Q: The target is a bacterial PIN family protein, the putative toxin component of a toxin-antitoxin system.

Target sequence: MKIFADTNVLVSAFTARGLCADLLEIILADHQLMTGEFVLLELQRVLTTKLKVPKRKVSDVLQFLRNHHVEPIPDNPSEVKVRDEDDRWVLESALRAKADILVTGDKDLLTISKQVPQLRIVTPREFWELVQK

Starting minibinder: LNLKRIIIRKFKRKAEKYRKQSPVYNKEVNKMLSVLDKFEKLDDEDKESEQIKEILEEYEKFEEKIKKLQ

Folding the sequences together gives this model.
């Protein structure tokens, strides 16, 4: 399956042991990891400015992720109305990448999942349950 | 950051898949898992980037050995 990971999933996966790190390992081994350039820019900002991760370690993470599918920033955000404007860019990136699944903890994206039937929008826990079957 | 750990655990999963396909791979899988365990036990943050490169190289050698057994 083609699995699109959002910013918070990636932050959690690289900064702590737990569900998101375990999911990323499964995606990397058994599926196809996708993300977007919009997500990578946000990830870089969070790691460097909020979490104060050394620049070299941030570069290693970004270089690793860029060896996988990274969808260019789309010309326009998604036309689907999402309360948070940044989520419209994430949503459009996942749709343009033709992802099967968007993994997110973001309630705004989860709330609109019925408006986007071609893309399954799931929590990290829901994705975990899918891959444990 | 978890980068080295995630890469090691990814490669452990990929190596274990070969064991499920045929017992012919068991010796090479056991060798690869042993190498990954050694890297996982190293605790030197200053050398993590170098260690990641070494892990990638060792895994590539493992895949080449698997290819020769197919």
């Amino acid at each position: 399956m083609k699995i699109f990971a959002d910013t918070n999933v990636l932050v959690s996966a690289f900064t702590a042991r737990g569900l998101c790190a375990d999911l990323l390992e499964i995606i990397l081994a058994d599926h196809q990891l996708m993300t977007g350039e919009f997500v990578l820019l946000e990830l870089q900002r969070v790691l460097t400015t909020k979490l104060k991760v050394p620049k070299r370690k941030v570069s290693d993470v970004l270089q690793f992720l860029r060896n996988h599918h990274v969808e260019p920033i789309p010309d326009n955000p998604s036309e689907v109305k999402v309360r948070d404007e940044d989520d419209r860019w994430v949503l459009e990136s996942a749709l343009r990448a033709k992802a099967d699944i968007l993994v997110t903890g973001d309630k705004d994206l989860l709330t609109i999942s019925k408006q986007v039937p071609q893309l399954r929008i799931v929590t990290p826990r829901e994705f975990w349950e899918l891959v444990q079957k | 950051l978890n980068l080295k750990r995630i890469i090691i655990r990814k490669f452990k999963r990929k190596a274990e898949k070969y064991r499920k396909q045929s017992p012919v791979y068991n010796k090479e899988v056991n060798k690869m898992l042993s190498v990954l365990d050694k890297f996982e036990k190293l605790d030197d943050e200053d050398k993590e980037s170098e260690q990641i490169k070494e892990i990638l190289e060792e895994y590539e050698k493992f895949e080449e050995k698997i290819k020769k057994l197919q």

A: All the structures and outcomes discussed here are computed predictions, plausible but untested by experiment.

Q: What does K10F do in the binder's first helix?

A: It is expected to make little difference. Lys10 lies against the target's Leu28 and Ala29. Phenylalanine keeps Leu28 and reaches Glu25 and Phe64 but lets go of Ala29, so the gains and the loss may cancel. The starting design remains the current lead.

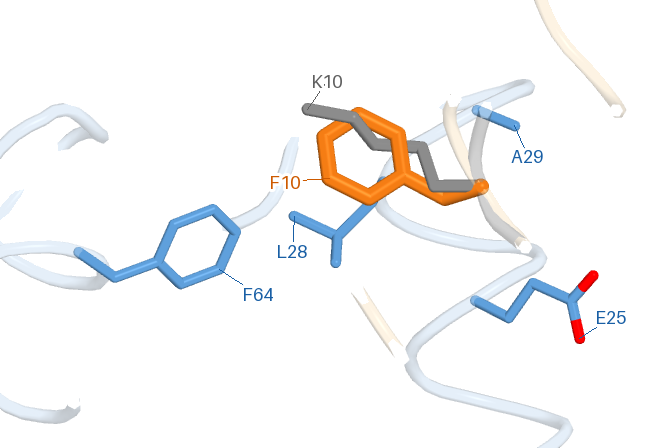
K10F beside the target's Glu25, Leu28, Ala29 and Phe64, with the old side chain gray, the new one orange and target residues blue. Throughout, dashed lines are the polar contacts of just the one model drawn; the text counts only contacts that most of the models share.

Q: What about L1V with K17H?

A: No real change is expected, and neither is kept. At the binder's tip, Leu1 touches the target's Thr15, Val53 and Lys57, while the shorter valine misses Thr15. In the first helix, Lys17 forms a salt bridge with the target's Asp30 and a hydrogen bond to the backbone of Ala29. Histidine instead touches and hydrogen-bonds to Asp30.

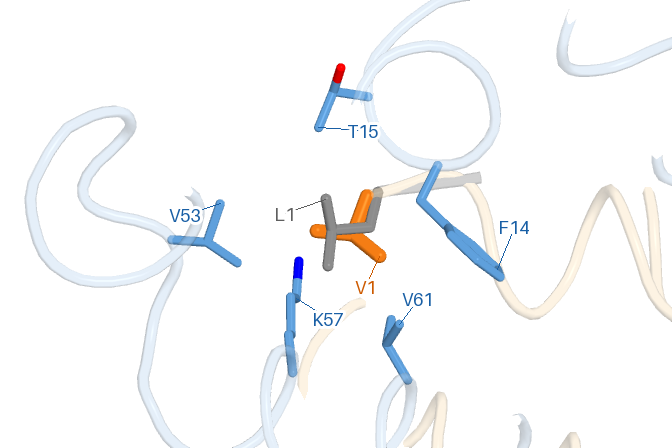
L1V with the target's Phe14, Thr15, Val53, Lys57 and Val61.

Q: And L1M with L3E?

A: This pair is expected to hurt badly. The variant has no reliable pose, so its contacts cannot be read. Leu3, in the first helix, normally rests on the target's Asp60, Val61 and Phe64. Glutamate would put a negative charge beside an aspartate and two hydrophobic side chains, a plausible cause, though Leu1 changes too.

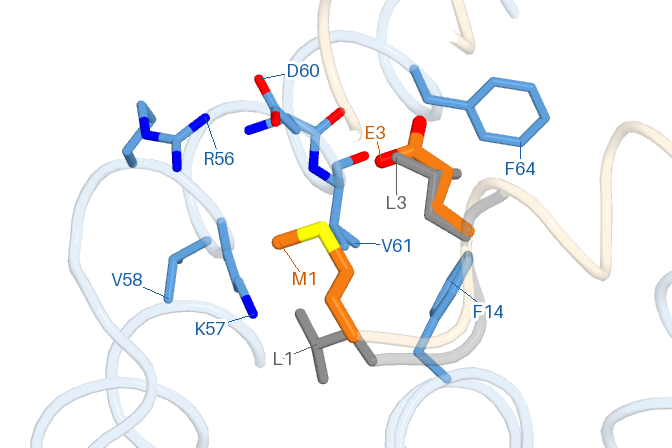
L3E and L1M, laid onto the earlier design's pose, near the target's Phe14, Lys57, Asp60, Val61 and Phe64.

Q: How does K17R fare?

A: The expected effect is neutral. Arginine preserves both the hydrogen bond to the target's Ala29 backbone and the salt bridge with Asp30, so either positive side chain seems to serve. The binder's Arg5 loses its salt bridge with the target's Glu25 at no apparent cost. Lys17 stays.

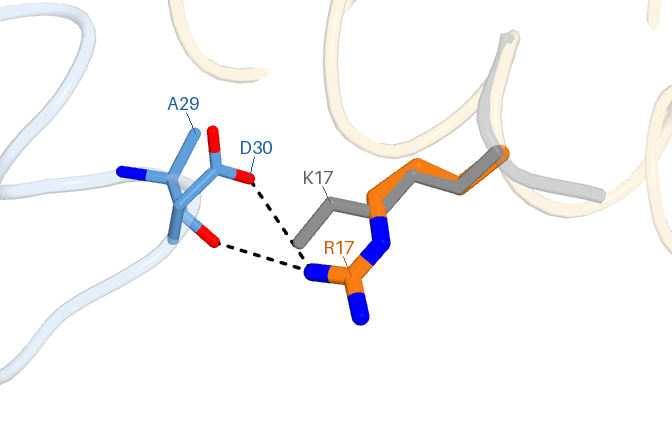
K17R next to the target's Ala29 and Asp30.

Q: Suppose K17R comes with E45D.

A: That is expected to leave things about level, and the current lead stands. Arg17 again does the lysine's job. In a binder loop, Glu45 pairs with the target's Lys57, and the shorter aspartate still reaches it. The target's Glu25 swaps partners, from the binder's Arg5 to Arg13.

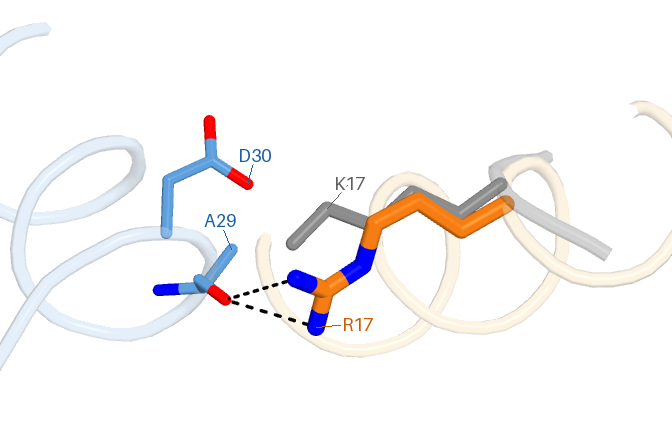
K17R, from the variant that also carries E45D, with the target's Ala29 and Asp30.

Q: What happens with N2L and E63K?

A: They are expected neither to help nor to hurt, and are dropped. The binder's Asn2 hydrogen-bonds to the target's backbone at Ala13 and Ala16. Leucine cannot, but it adds packing on Thr15, Ala16 and Arg17, which may compensate, and the backbone-to-backbone bond with Phe14 survives. Position 63, in the binder's third helix, has no lasting target contact with either residue.

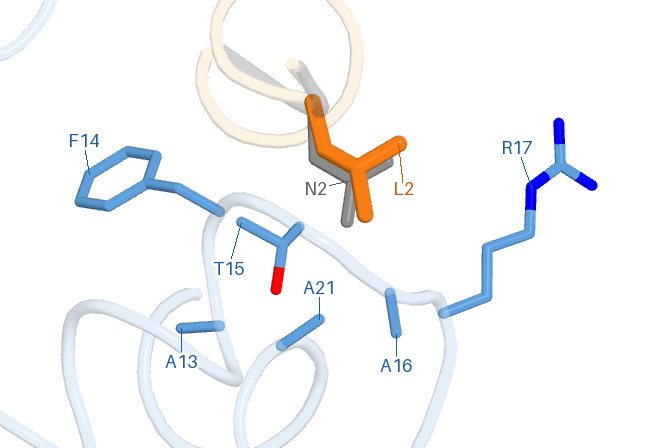
N2L among the target's Ala13, Phe14, Thr15, Ala16 and Arg17.

Q: What does R13Q do?

A: It is expected to hurt a great deal. Arg13 stretches from the first helix across the target's Ile26 and Ala29, whereas glutamine touches only Ala29. The binder's Lys10 and Lys14 also slip off Ala29, although Lys10 finds a hydrogen bond to the target's His68. Arginine's length and its positive charge near the target's Glu25 and Asp30 probably both matter.

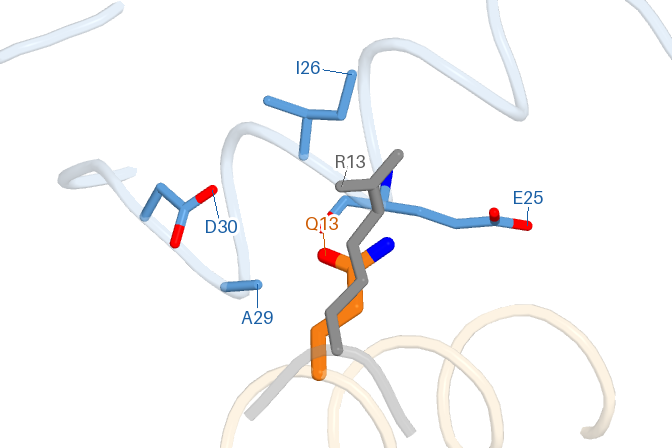
R13Q with the target's Glu25, Ile26, Ala29 and Asp30.

Q: And L3T together with E45G?

A: Little change is expected, so the current lead holds. Thr3 keeps the target's Asp60 and Val61 and trades Phe64 for Phe14, while the binder's Lys10 moves onto Phe64. Glycine gives up the salt bridge with the target's Lys57. In this combination, at least, a smaller uncharged residue at position 3 is tolerated.

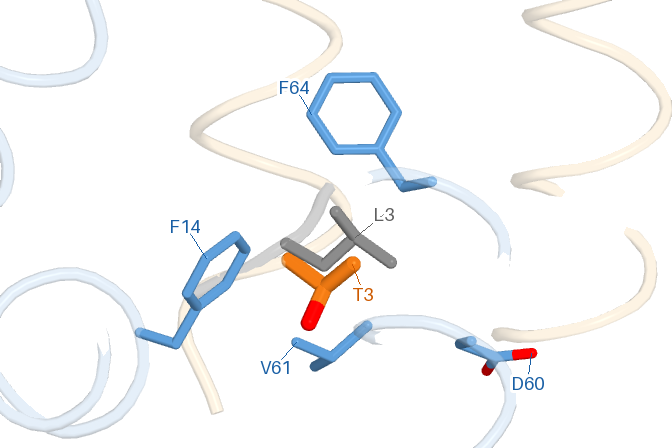
L3T against the target's Phe14, Asp60, Val61 and Phe64.

Q: What about I6R with K14F, both in the first helix?

A: Severe harm is expected, and no dependable pose emerges. Ile6 normally nestles against the target's Phe14, Leu24 and Glu25, and Lys14 rests on Ala29. A long, charged arginine may fit poorly in that largely hydrophobic spot, but the bulky phenylalanine at position 14 could also be responsible.

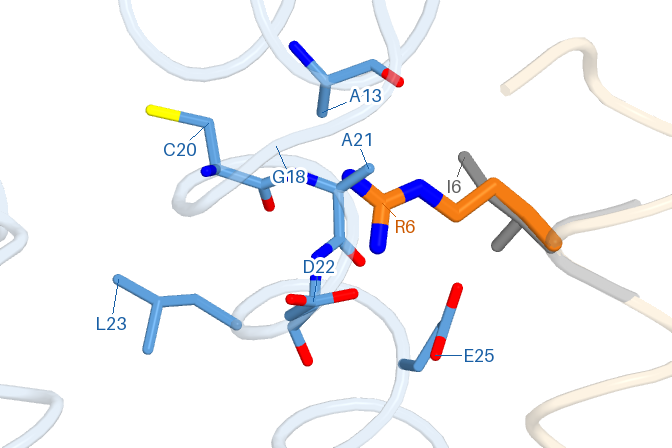
I6R, laid onto the earlier design's pose, near the target's Ala13, Ala21, Asp22 and Glu25.

Q: How does I7L turn out?

A: It is expected to hurt. Both side chains touch the target's Phe64 from the first helix, and the handover of the target's Glu25 from Arg5 to Arg13 also occurs in neutral variants. The contacts therefore don't explain the result, though isoleucine's shape may simply fit better.

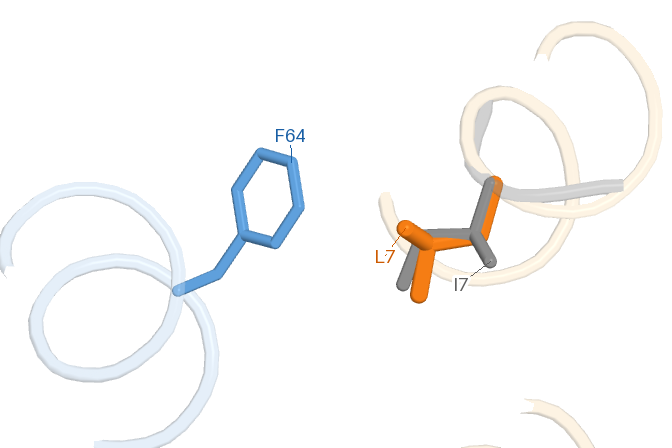
I7L beside the target's Phe64.

Q: What of R9Y and E45R?

A: Together they are expected to hurt greatly. In the first helix, tyrosine still touches the target's Glu25 but cannot make Arg9's salt bridge with it. Arg45 only grazes the target's Lys57, and an attraction gives way to like charges. The binder's Lys10 and Lys14 also leave the target's Ala29. Either mutation, or both, could account for the drop.

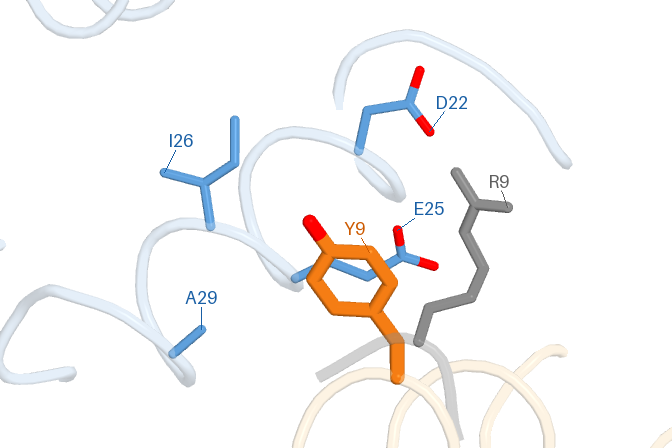
R9Y with the target's Asp22, Glu25, Ile26 and Ala29.

Q: And E45N alone?

A: It is expected to be about neutral. Asparagine makes no lasting contact with the target, so the salt bridge to Lys57 appears dispensable, perhaps because such pairs add little when exposed to water. The starting design is still the current lead.

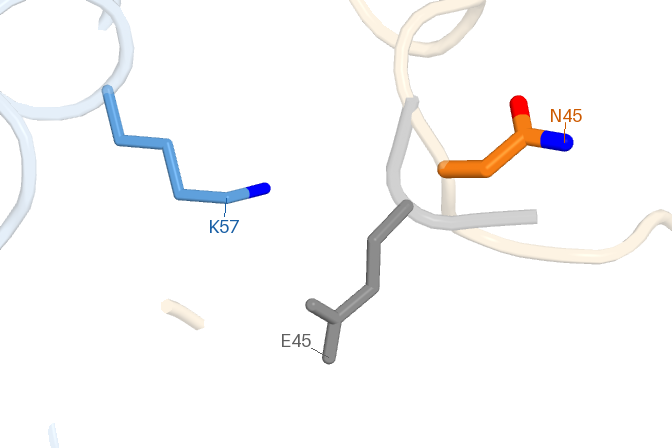
E45N near the target's Lys57.

Q: What do N26D and S49T do?

A: They are expected to help, and this variant becomes the current lead. In the third helix, threonine keeps Ser49's hydrogen bonds to the target's Arg56 and Asp60 and adds packing on Asp60, plausibly through its extra methyl group. Position 26, in the second helix, has no persistent target contact before or after. The contacts point toward Thr49, but neither mutation appears alone, so the credit cannot be assigned.

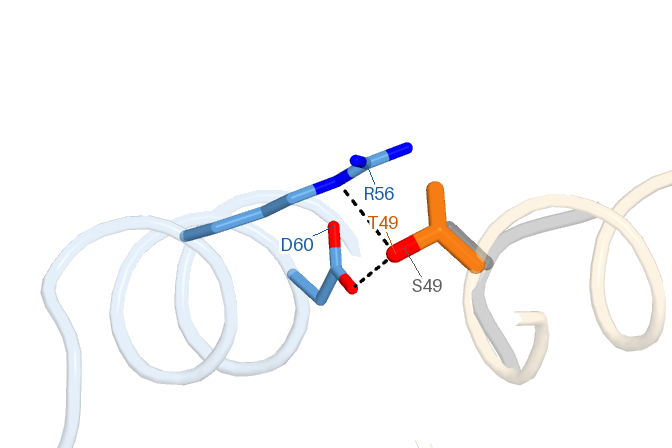
S49T with the target's Arg56 and Asp60.

Q: On that background, what about L1M with K17Q?

A: This variant is expected to hurt and is set aside. Leu1 now touches the target's Phe14, Thr15, Val53 and Lys57, and methionine loses Thr15. Gln17 hydrogen-bonds to the target's Asp30 but lacks lysine's salt bridge and its bond to the Ala29 backbone. Similar losses were tolerated with L1V and K17H, so the contacts alone don't settle the cause.

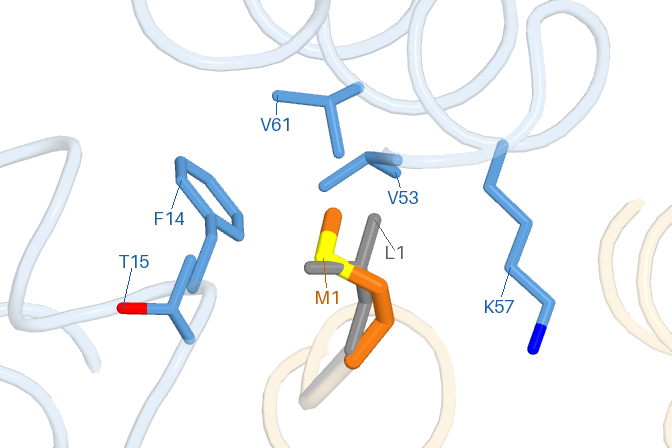
L1M with the target's Phe14, Thr15, Val53, Lys57 and Val61.

Q: How does K10M fare?

A: It is expected to help, and it joins N26D and S49T in the current lead. Methionine keeps the target's Leu28 and Ala29 and adds Phe64. A flexible, uncharged chain seems to suit this hydrophobic patch. Phenylalanine also reached Phe64 but gave up Ala29, which may be why it brought no gain.

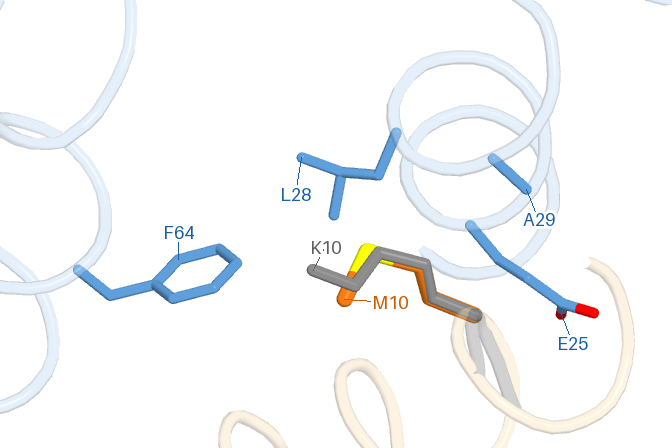
K10M with the target's Glu25, Leu28, Ala29 and Phe64.

Q: What does T49I do?

A: It is expected to hurt sharply, so Thr49 stays. In the current lead, threonine both touches and hydrogen-bonds to the target's Asp60. Isoleucine keeps only the packing, and the binder's Leu3 loses the target's Phe14. Serine and threonine share a hydroxyl, which suggests that the aspartate needs a polar partner here.

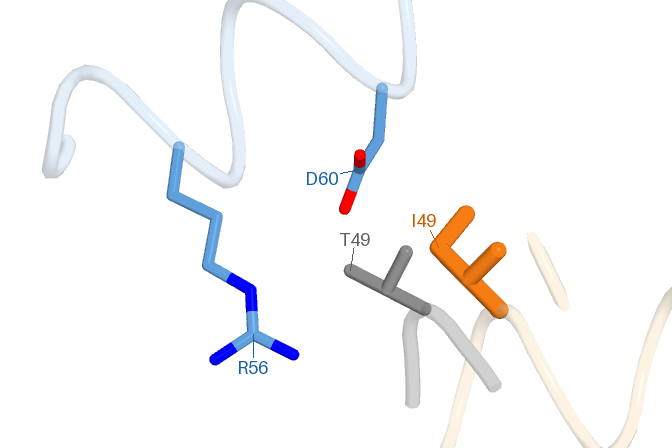
T49I beside the target's Arg56 and Asp60.

Q: And M10H?

A: That is expected to hurt heavily, leaving no trustworthy pose. Met10 spans the target's Leu28, Ala29 and Phe64, and a short, polar ring may be unable to cover them. Lysine has a long hydrocarbon stem and phenylalanine is nonpolar, which could explain why both are tolerated.

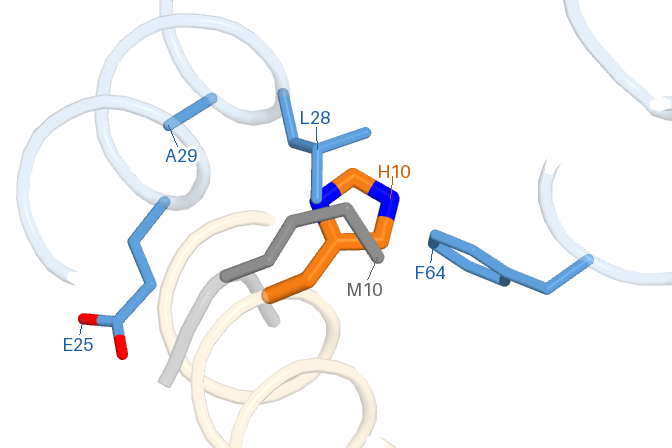
M10H with the target's Glu25, Leu28, Ala29 and Phe64.

Q: Which design is best overall?

A: The one carrying K10M, N26D and S49T, which is predicted to be far better than the start and has a confidently modelled interface.

Final sequence: LNLKRIIIRMFKRKAEKYRKQSPVYDKEVNKMLSVLDKFEKLDDEDKETEQIKEILEEYEKFEEKIKKLQ

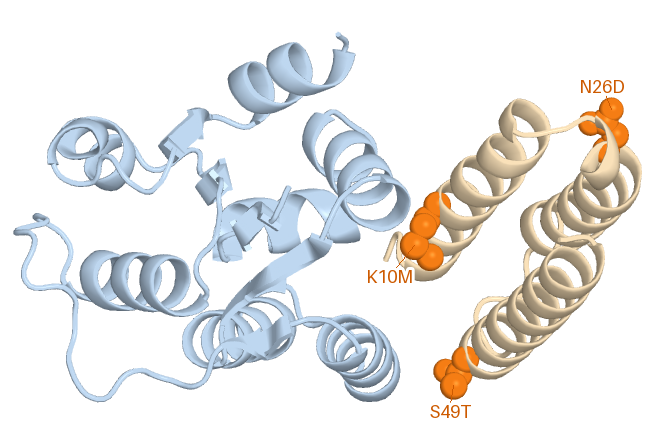
The final complex, with the target pale blue, the binder pale orange and side chains that differ from the start as orange spheres.

Q: What does this target want from a binder?

A: The predictions favor a hydrophobic face on the first helix. Leu3, Ile6, Ile7 and Met10 cover the target's Phe14, Leu24, Leu28, Val61 and Phe64, with methionine preferred at position 10 and isoleucine over leucine at position 7. Ahead of the helix, Leu1 and Asn2 hold the target's Phe14 region.

Alongside, they favor long, positive side chains. In the final design, Arg9, Arg13 and Lys17 pair with the acidic patch formed by the target's Asp22, Glu25 and Asp30, and the evidence is clearest for Arg13. Position 49 wants a small hydroxyl-bearing residue facing the target's Asp60, while Glu45's charge is optional.

The predictions argue against histidine at position 10, glutamine at 13 and isoleucine at 49. Charges at positions 3 and 6, tyrosine at 9, phenylalanine at 14, arginine at 45 and the combination of Met1 with Gln17 also look risky, though that evidence comes only from paired mutations.